# Shaping a nanobody against a DUF5678 domain-containing protein

The target was a DUF5678 domain-containing protein: MTLVVKKVDERKLREFKAEAIRRGLTLSQAIEEAMDLWLSSRLLLTEADANNEAYAREKERLLKEHRGMYAVFAHARLVGVYATLDEVIAALKGIRPKHAVVVKVGEDKGGELEWWGGSTFL

The starting nanobody was: QVQLQESGGGLVQAGGSLRLSCAASGTYLIILTFGWYRQAPGKEREFVAAIDIFGDTNYADSVKGRFTISRDNAKNTVYLQMNSLKPEDTAVYYCAVSLSLSDRRGNFQYWGQGTQVTVSS

The two are predicted to dock like this:
């Protein structure tokens, strides 16, 4: 399939072509790699990344102290630890965040971090 | 990794009812927003309904008054009660989930495999 693009920055295109040569790639191969990165890459940290990181920092302590409870992370911090989902819902209503991580402590096995709604390149 | 299991699809006569279910498993996270979408052969996937953790709902105009979305937060499960079914409701129905409270229909990150609903005249 042939791709034709116009109004490309000449200096940027020249640098891109030179780098493809250094890597032993055809221009087509370099463009396909760039498209793969663009389609799958995440450029910006999101609120979700910040909440997941906050959970990762607190996970070990929560597992020691609060098994069976619900931990709520929003705005890059631990909002609270609650015994019931009704309390979780009430806390979330008071904050109205765009994203939250709500975890039932002790349900994750092997220390695996679950990454939800992380950084997105689109 | 989240896995979504839809059930409750099948064949039903026009005017009949079906109840779809979708359970999110493989996660310890409580889902903030569930959605239902559908796709008929040769058509684009379209929005049907959504519900957030607070119970706030949104429906496509084509299903208002006939379909009801509900959820069980403790089970990470969403339901779609479909009443007064019409042949044009025939489609594969997909469950979708998000940890966002946005009402924008493009924010769902995980999708089920779909369940077939066929409404005969």
């Amino acid at each position: 399939m042939t791709l034709v693009v116009k109004k490309v920055d000449e200096r940027k295109l020249r640098e891109f072509k030179a780098e493809a040569i250094r890597r032993g790639l055809t221009l087509s191969q370099a463009i396909e790699e760039a498209m793969d990165l663009w389609l799958s890459s995440r450029l910006l940290l999101t609120e979700a990344d910040a909440n997941n990181e906050a959970y990762a920092r607190e996970k070990e302590r929560l597992l020691k102290e609060h098994r069976g409870m619900y931990a709520v992370f929003a705005h890059a911090r631990l909002v609270g630890v609650y015994a019931t989902l009704d309390e979780v819902i009430a806390a979330l209503k008071g904050i109205r965040p765009k994203h939250a991580v709500v975890v039932k402590v002790g349900e994750d096995k092997g220390g695996e971090l679950e990454w939800w709604g992380g950084s997105t390149f689109l | 990794q989240v896995q979504l299991q839809e059930s409750g699809g099948g064949l039903v006569q026009a005017g009949g009812s079906l109840r779809l279910s979708c359970a999110a498993s493989g996660t310890y996270l409580i889902i903030l927003t569930f959605g239902w979408y559908r796709q008929a052969p040769g058509k684009e996937r379209e929005f049907v309904a959504a519900i957030d953790i607070f119970g706030d709902t949104n429906y496509a105009d084509s299903v208002k008054g006939r379909f009801t979305i509900s959820r069980d937060n403790a089970k990470n499960t969403v339901y779609l009660q479909m009443n007064s079914l019409k042949p044009e409701d025939t489609a594969v129905y997909y469950c979708a989930v998000s940890l966002s409270l946005s009402d924008r229909r493009g924010n769902f990150q995980y999708w089920g495999q779909g369940t077939q609903v066929t409404v005969s005249s």

All structures and binding effects described here were predicted by computation, not measured in a laboratory.

## CDR1 and the target's strands

The first design made the edit L32W in CDR1 (numbering is sequential along each chain). Against the target, this form was predicted to perform far worse than the starting nanobody. L32 had rested on target A100, whereas with tryptophan the binder could not be placed reliably. The large ring probably did not fit, and leucine stayed.

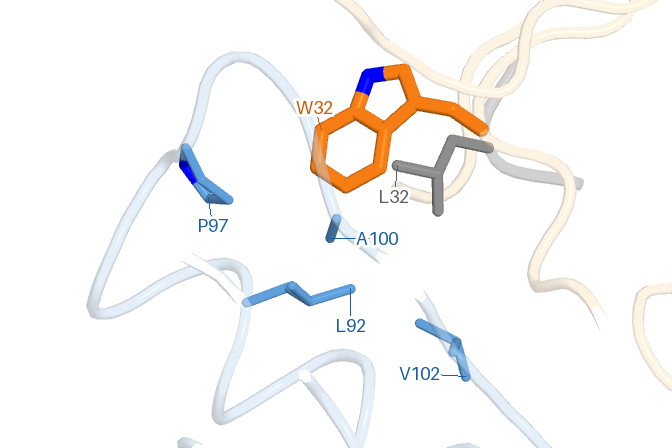
L32W laid onto the earlier pose near target L92, P97, A100 and V102, with the old side chain gray, the new one orange and target residues blue. Dashes in these pictures mark polar contacts in a single prediction; the text counts only contacts that most of the models share.

Y28G/L29Y, also in CDR1, was flagged as tighter in prediction and became the working design. Y28 had lain against target Y55, V103, E107, D108 and E114, and L29 against target E114 and W116. Now Y29 covered target Y55, V101, V103, D108, E112 and W116, while the G28 backbone hydrogen-bonded to target E112 and the backbone of target K104. The tyrosine's role seemed to have moved one position along, perhaps helped by glycine's flexibility, but neither edit was tested alone.

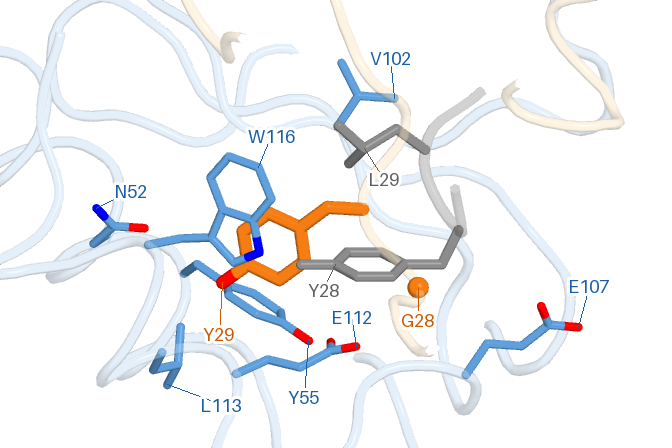
Y28G/L29Y among target Y55, V102, E107, E112 and W116.

## CDR2 and the edges of the site

The CDR2 edit F54S was a large predicted regression from the working design. F54 had spanned target I89, L92 and K93 on a helix. Serine reached only K93, and the binder shifted, suggesting that this largely nonpolar patch needed a broad side chain to cover it.

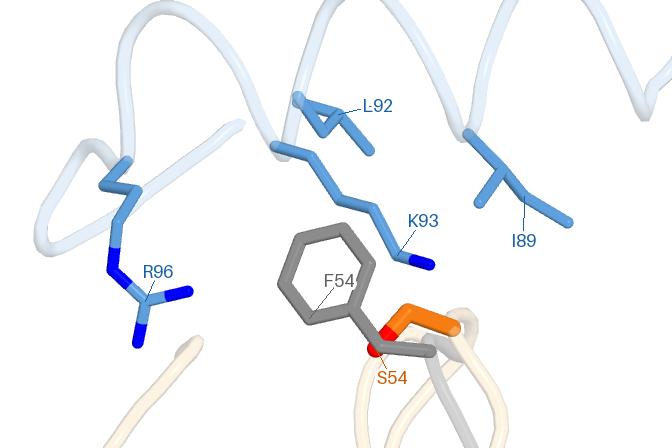
F54S beside target I89, L92, K93 and R96.

In a word, the prediction for G26N in CDR1 was better. Glycine had only grazed target K109 and E112, while asparagine settled against K109, plausibly adding useful surface. Binder S100 also regained a hydrogen bond to the backbone of target K98, lost with Y28G/L29Y. N26 joined the working design.

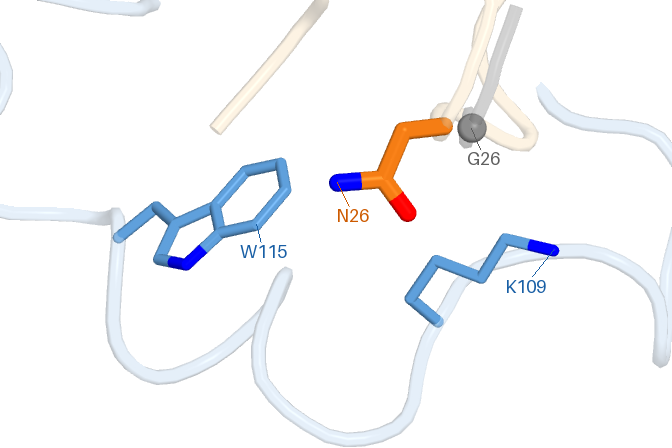
G26N with target K109 and W115.

## CDR3

Relative to the working design, S100R did not appreciably alter the modelled association. Serine's hydrogen bond to the backbone of target K98 gave way to arginine's contact with target L44. The trade appeared even, and serine was kept.

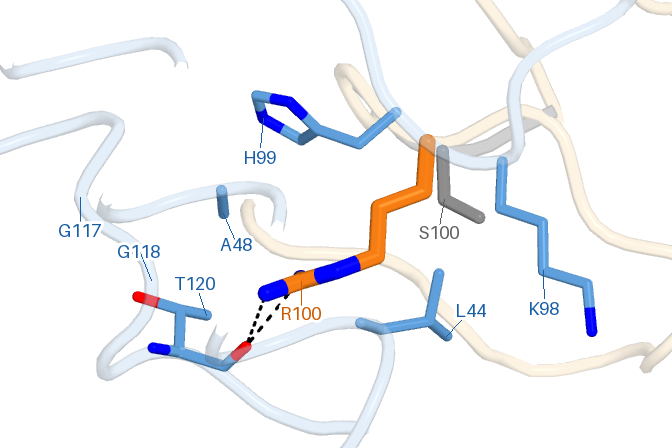
S100R near target L44, A48, K98 and H99.

With L99Y/Y110F in place, the binder was predicted to underperform the working design. L99 had shared a backbone hydrogen bond with target A100, whereas Y99 leaned on target W116 instead. Binder position 110 had no lasting contact in either form. Losing the backbone pairing may have been the cost, though the edits were not separated.

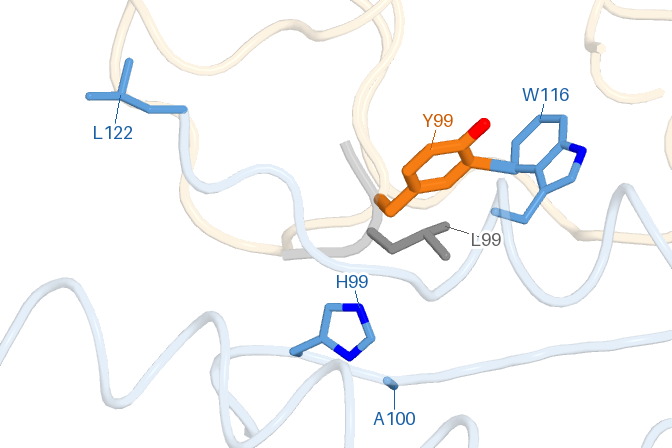
L99Y with target H99, A100, W116 and L122.

## The nonpolar contacts on strand and helix

The Y29T form, altered in CDR1, performed far worse than the working design in the computation. Tyrosine's broad footprint gave way to contact with only target V102 and W116, and binder T27 and G28 lost their hydrogen bonds to target E112. A small polar side chain seemed poorly suited to this partly hydrophobic surface.

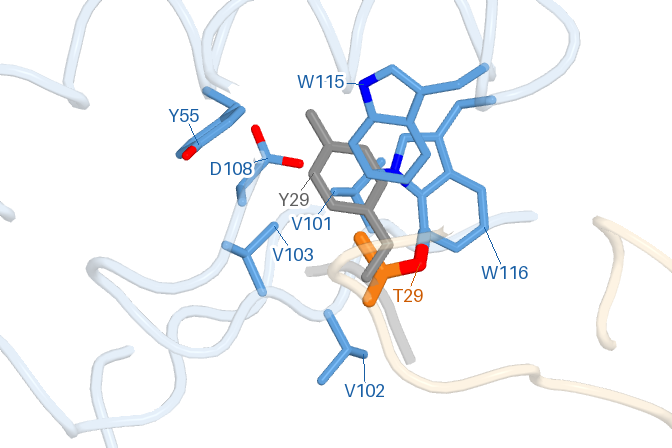
Y29T among target Y55, V101, V102, V103 and W116.

I53Y in CDR2 was flagged as far looser in prediction than the working design. Isoleucine had touched target I89, and tyrosine reached target L92 as well. However, the binder shifted, and CDR1 lost its hydrogen bonds to target K104 and E112. Extra bulk at the helix probably displaced the rest of the interface.

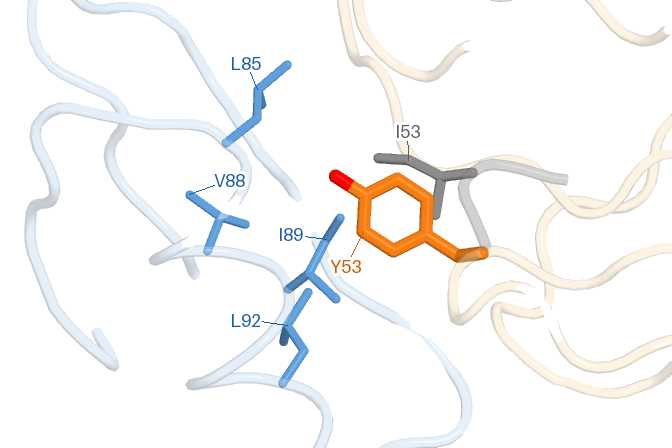
I53Y beside target L85, V88, I89 and L92.

I30E/S102T, spanning CDR1 and CDR3, was a computed regression from the working design. E30 kept isoleucine's contacts with target Y70 and V102, including the backbone bond, and added target L85. T102 sat more firmly on target K98 than serine had. CDR1 rearranged, gaining some contacts but losing its hydrogen bonds to target E112 and its contact with target Y55. A charge among nonpolar residues was a likely penalty, although S102T may have contributed.

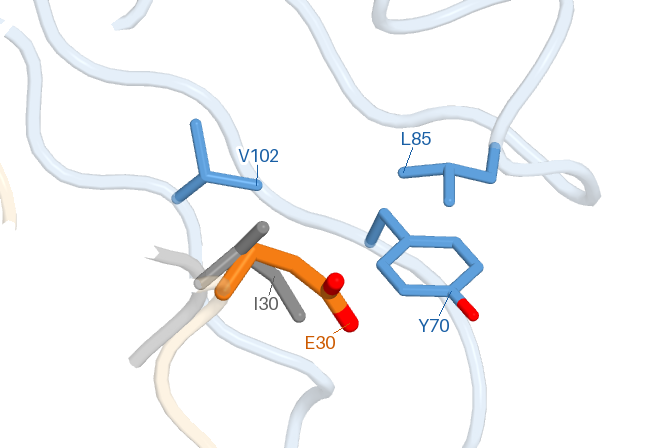
I30E against target Y70, L85 and V102.

Summed up in a word, Y29V/Y110N, in the same two loops, was predicted to be neutral. Valine merely brushed target V102, E112, L113 and W116, and binder position 110 still had no steady partner. The contacts did not explain why losing the tyrosine cost so little. Valine's nonpolar character may have been better tolerated than threonine's hydroxyl, or N110 may have compensated. Neither edit was kept.

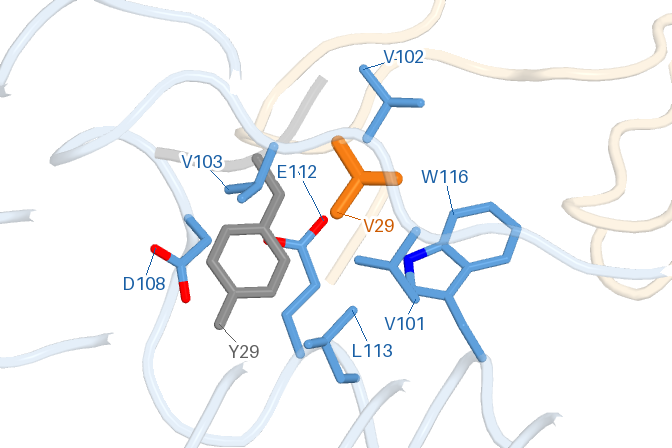
Y29V near target V102, E112, L113 and W116.

Relative to the working design, I53E/L99R in CDR2 and CDR3 greatly weakened the predicted association. I53 had rested on target I89, and L99 had paired with the backbone of target A100. With both made charged, no reliable bound arrangement emerged. Stripping water from either charge could have been too costly.

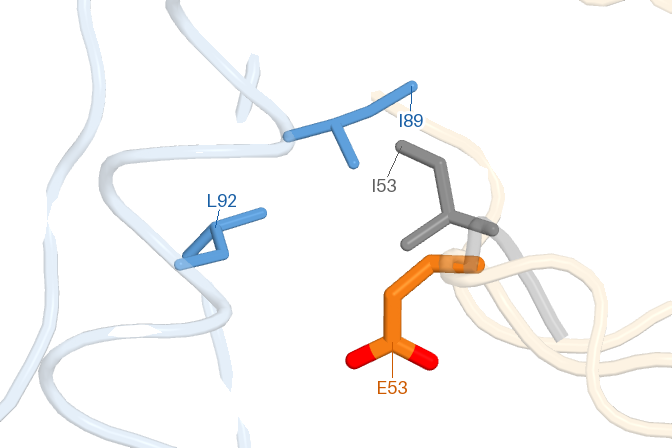
I53E laid onto the earlier pose beside target I89 and L92.

## CDR1 and the target's acidic loop

With T27P/G28E in place, the binder was expected to underperform the working design by a wide margin. Proline gave up threonine's hydrogen bond to target E112 and only skimmed target E107. E28 kept the backbone bond to target K104, met target Y55 and V103, and formed a salt bridge with target K59, but binder Y29 lost target D108 and E112. Adding proline while removing glycine may have restricted the loop more than the new contacts could repay.

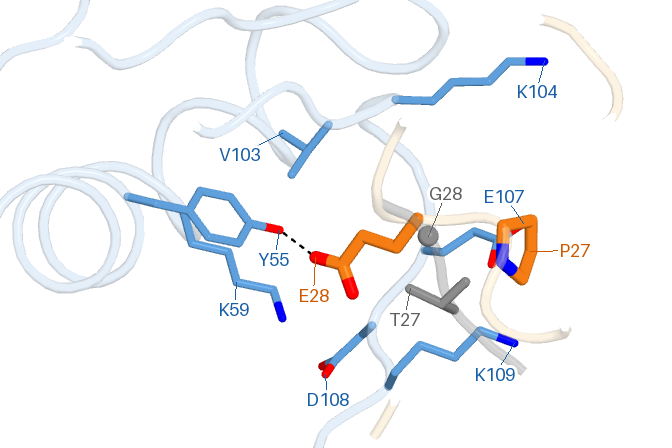
T27P/G28E among target Y55, K59, V103, K104 and E107.

Against the target, the Y29S form was predicted to perform far worse than the working design. Serine hardly reached target V101, V102 and V103, the binder moved, and CDR1's hydrogen bonds to target K104 and E112 disappeared. As with threonine, a small polar residue apparently could not hold the loop in place.

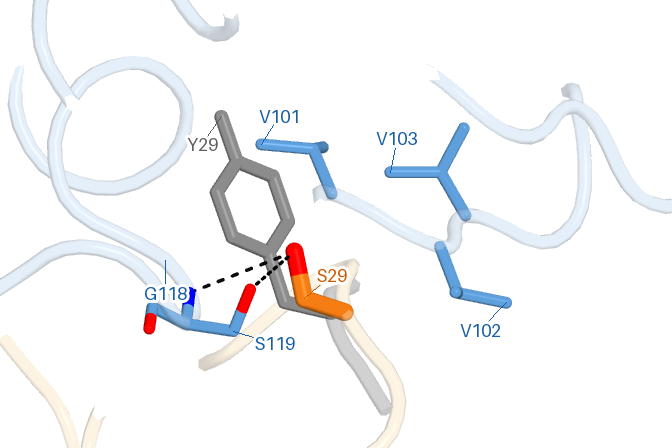
Y29S near target V101, V102 and V103, with the old binder laid onto the new pose.

The prediction flagged N26F/T27S as looser than the working design. F26 lost asparagine's contact with target K109 and found no stable replacement. S27 engaged target D108 and K109, but binder positions 27 and 28 no longer bonded to target E112. An unused aromatic ring or the rearranged loop could each have been responsible.

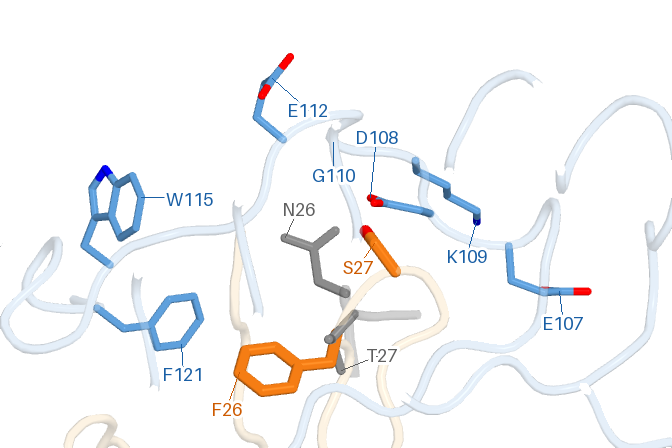
N26F/T27S with target D108, K109, E112 and W115.

T27W was a modelled regression from the working design. Tryptophan reached target W116 but gave up threonine's hydrogen bond to target E112, which binder G28 and Y29 also stopped contacting. The ring's new surface apparently did not make up for the disturbed polar contacts.

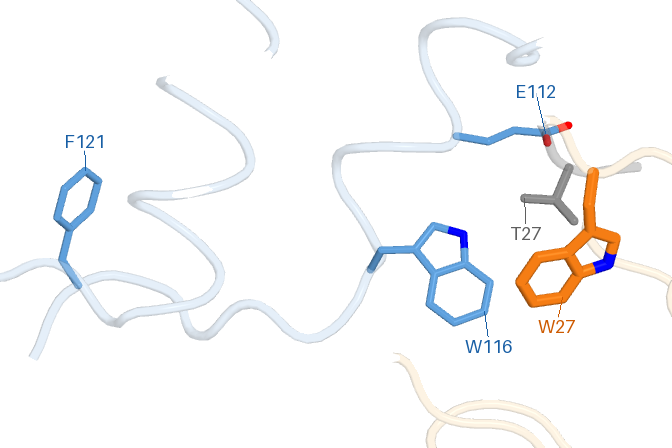
T27W near target E112, W116 and F121.

## The helix end and the surface around target W116

In a word, the prediction for F54Y/Q109D, in CDR2 and CDR3, was better. Y54 kept a ring against target L92 and K93, exchanged target I89 for R96, and hydrogen-bonded to the L92 backbone. Where Q109 had made no lasting contact, D109 lay against target W116 and bonded to the backbone of target G117. CDR1 also switched from target E112 to E114. Either new side chain might have supplied the gain, and both entered the working design.

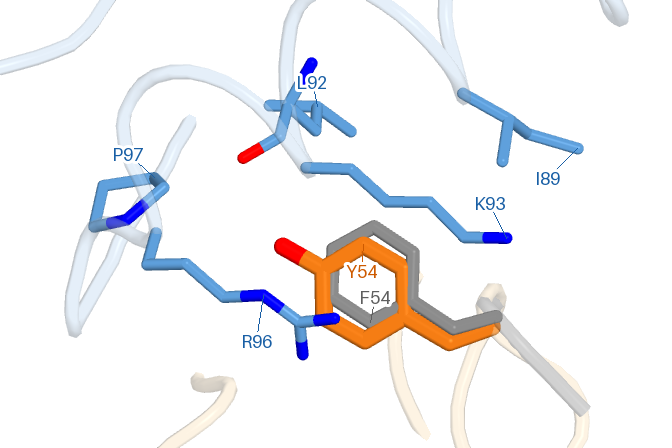
F54Y beside target I89, L92, K93, R96 and P97.

Relative to that working design, Y29L/Y54F, in CDR1 and CDR2, weakened the computed association. Leucine kept target V103 and W116 and added L113, but lost target Y55, V101 and E114. Phenylalanine regained target I89 but lacked the hydrogen bond to target L92. Either loss could have mattered, and both tyrosines stayed.

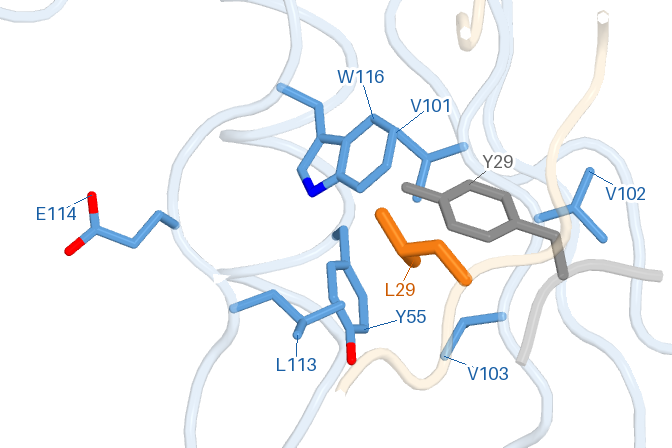
Y29L among target Y55, V101, V103, L113, E114 and W116.

## The whole interface

The best design carried G26N/Y28G/L29Y/F54Y/Q109D and was predicted to bind far better than the start, with a confidently modelled interface: QVQLQESGGGLVQAGGSLRLSCAASNTGYIILTFGWYRQAPGKEREFVAAIDIYGDTNYADSVKGRFTISRDNAKNTVYLQMNSLKPEDTAVYYCAVSLSLSDRRGNFDYWGQGTQVTVSS

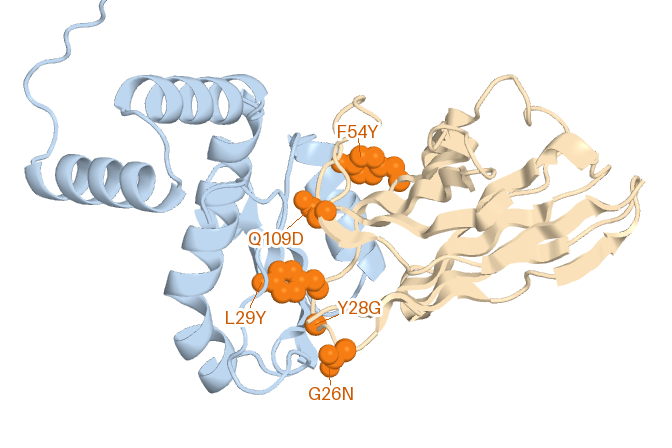
The whole final complex, with the target pale blue, the binder pale orange and the side chains that differ from the start as orange spheres.

The predictions favored a binder that combined backbone pairing with nonpolar cover. Binder G28, I30, L99 and L101 paired with the backbones of target K104, V102, A100 and K98, respectively. Binder V2, Y29, I31, V97, L99, D109 and Y110 gathered around target W116.

In CDR1, the predictions favored asparagine at 26, a small hydrogen-bonding threonine at 27, and glycine followed by tyrosine at 28 and 29, although valine at 29 was tolerated alongside Y110N. They favored medium-sized aliphatic side chains at binder positions 30, 32, 53 and 99. Against the target helix, they favored an aromatic ring at 54, with tyrosine doing best in company with D109. Binder position 100 accepted serine or arginine.

They disfavored small polar residues at binder positions 29 and 54, and bulky rings at 27, 32 and 53. Designs with a charge at 28, 30, 53 or 99 also fared poorly, though each carried a second edit. New local contacts were no guarantee of a predicted gain, especially when CDR1 lost hydrogen bonds in exchange.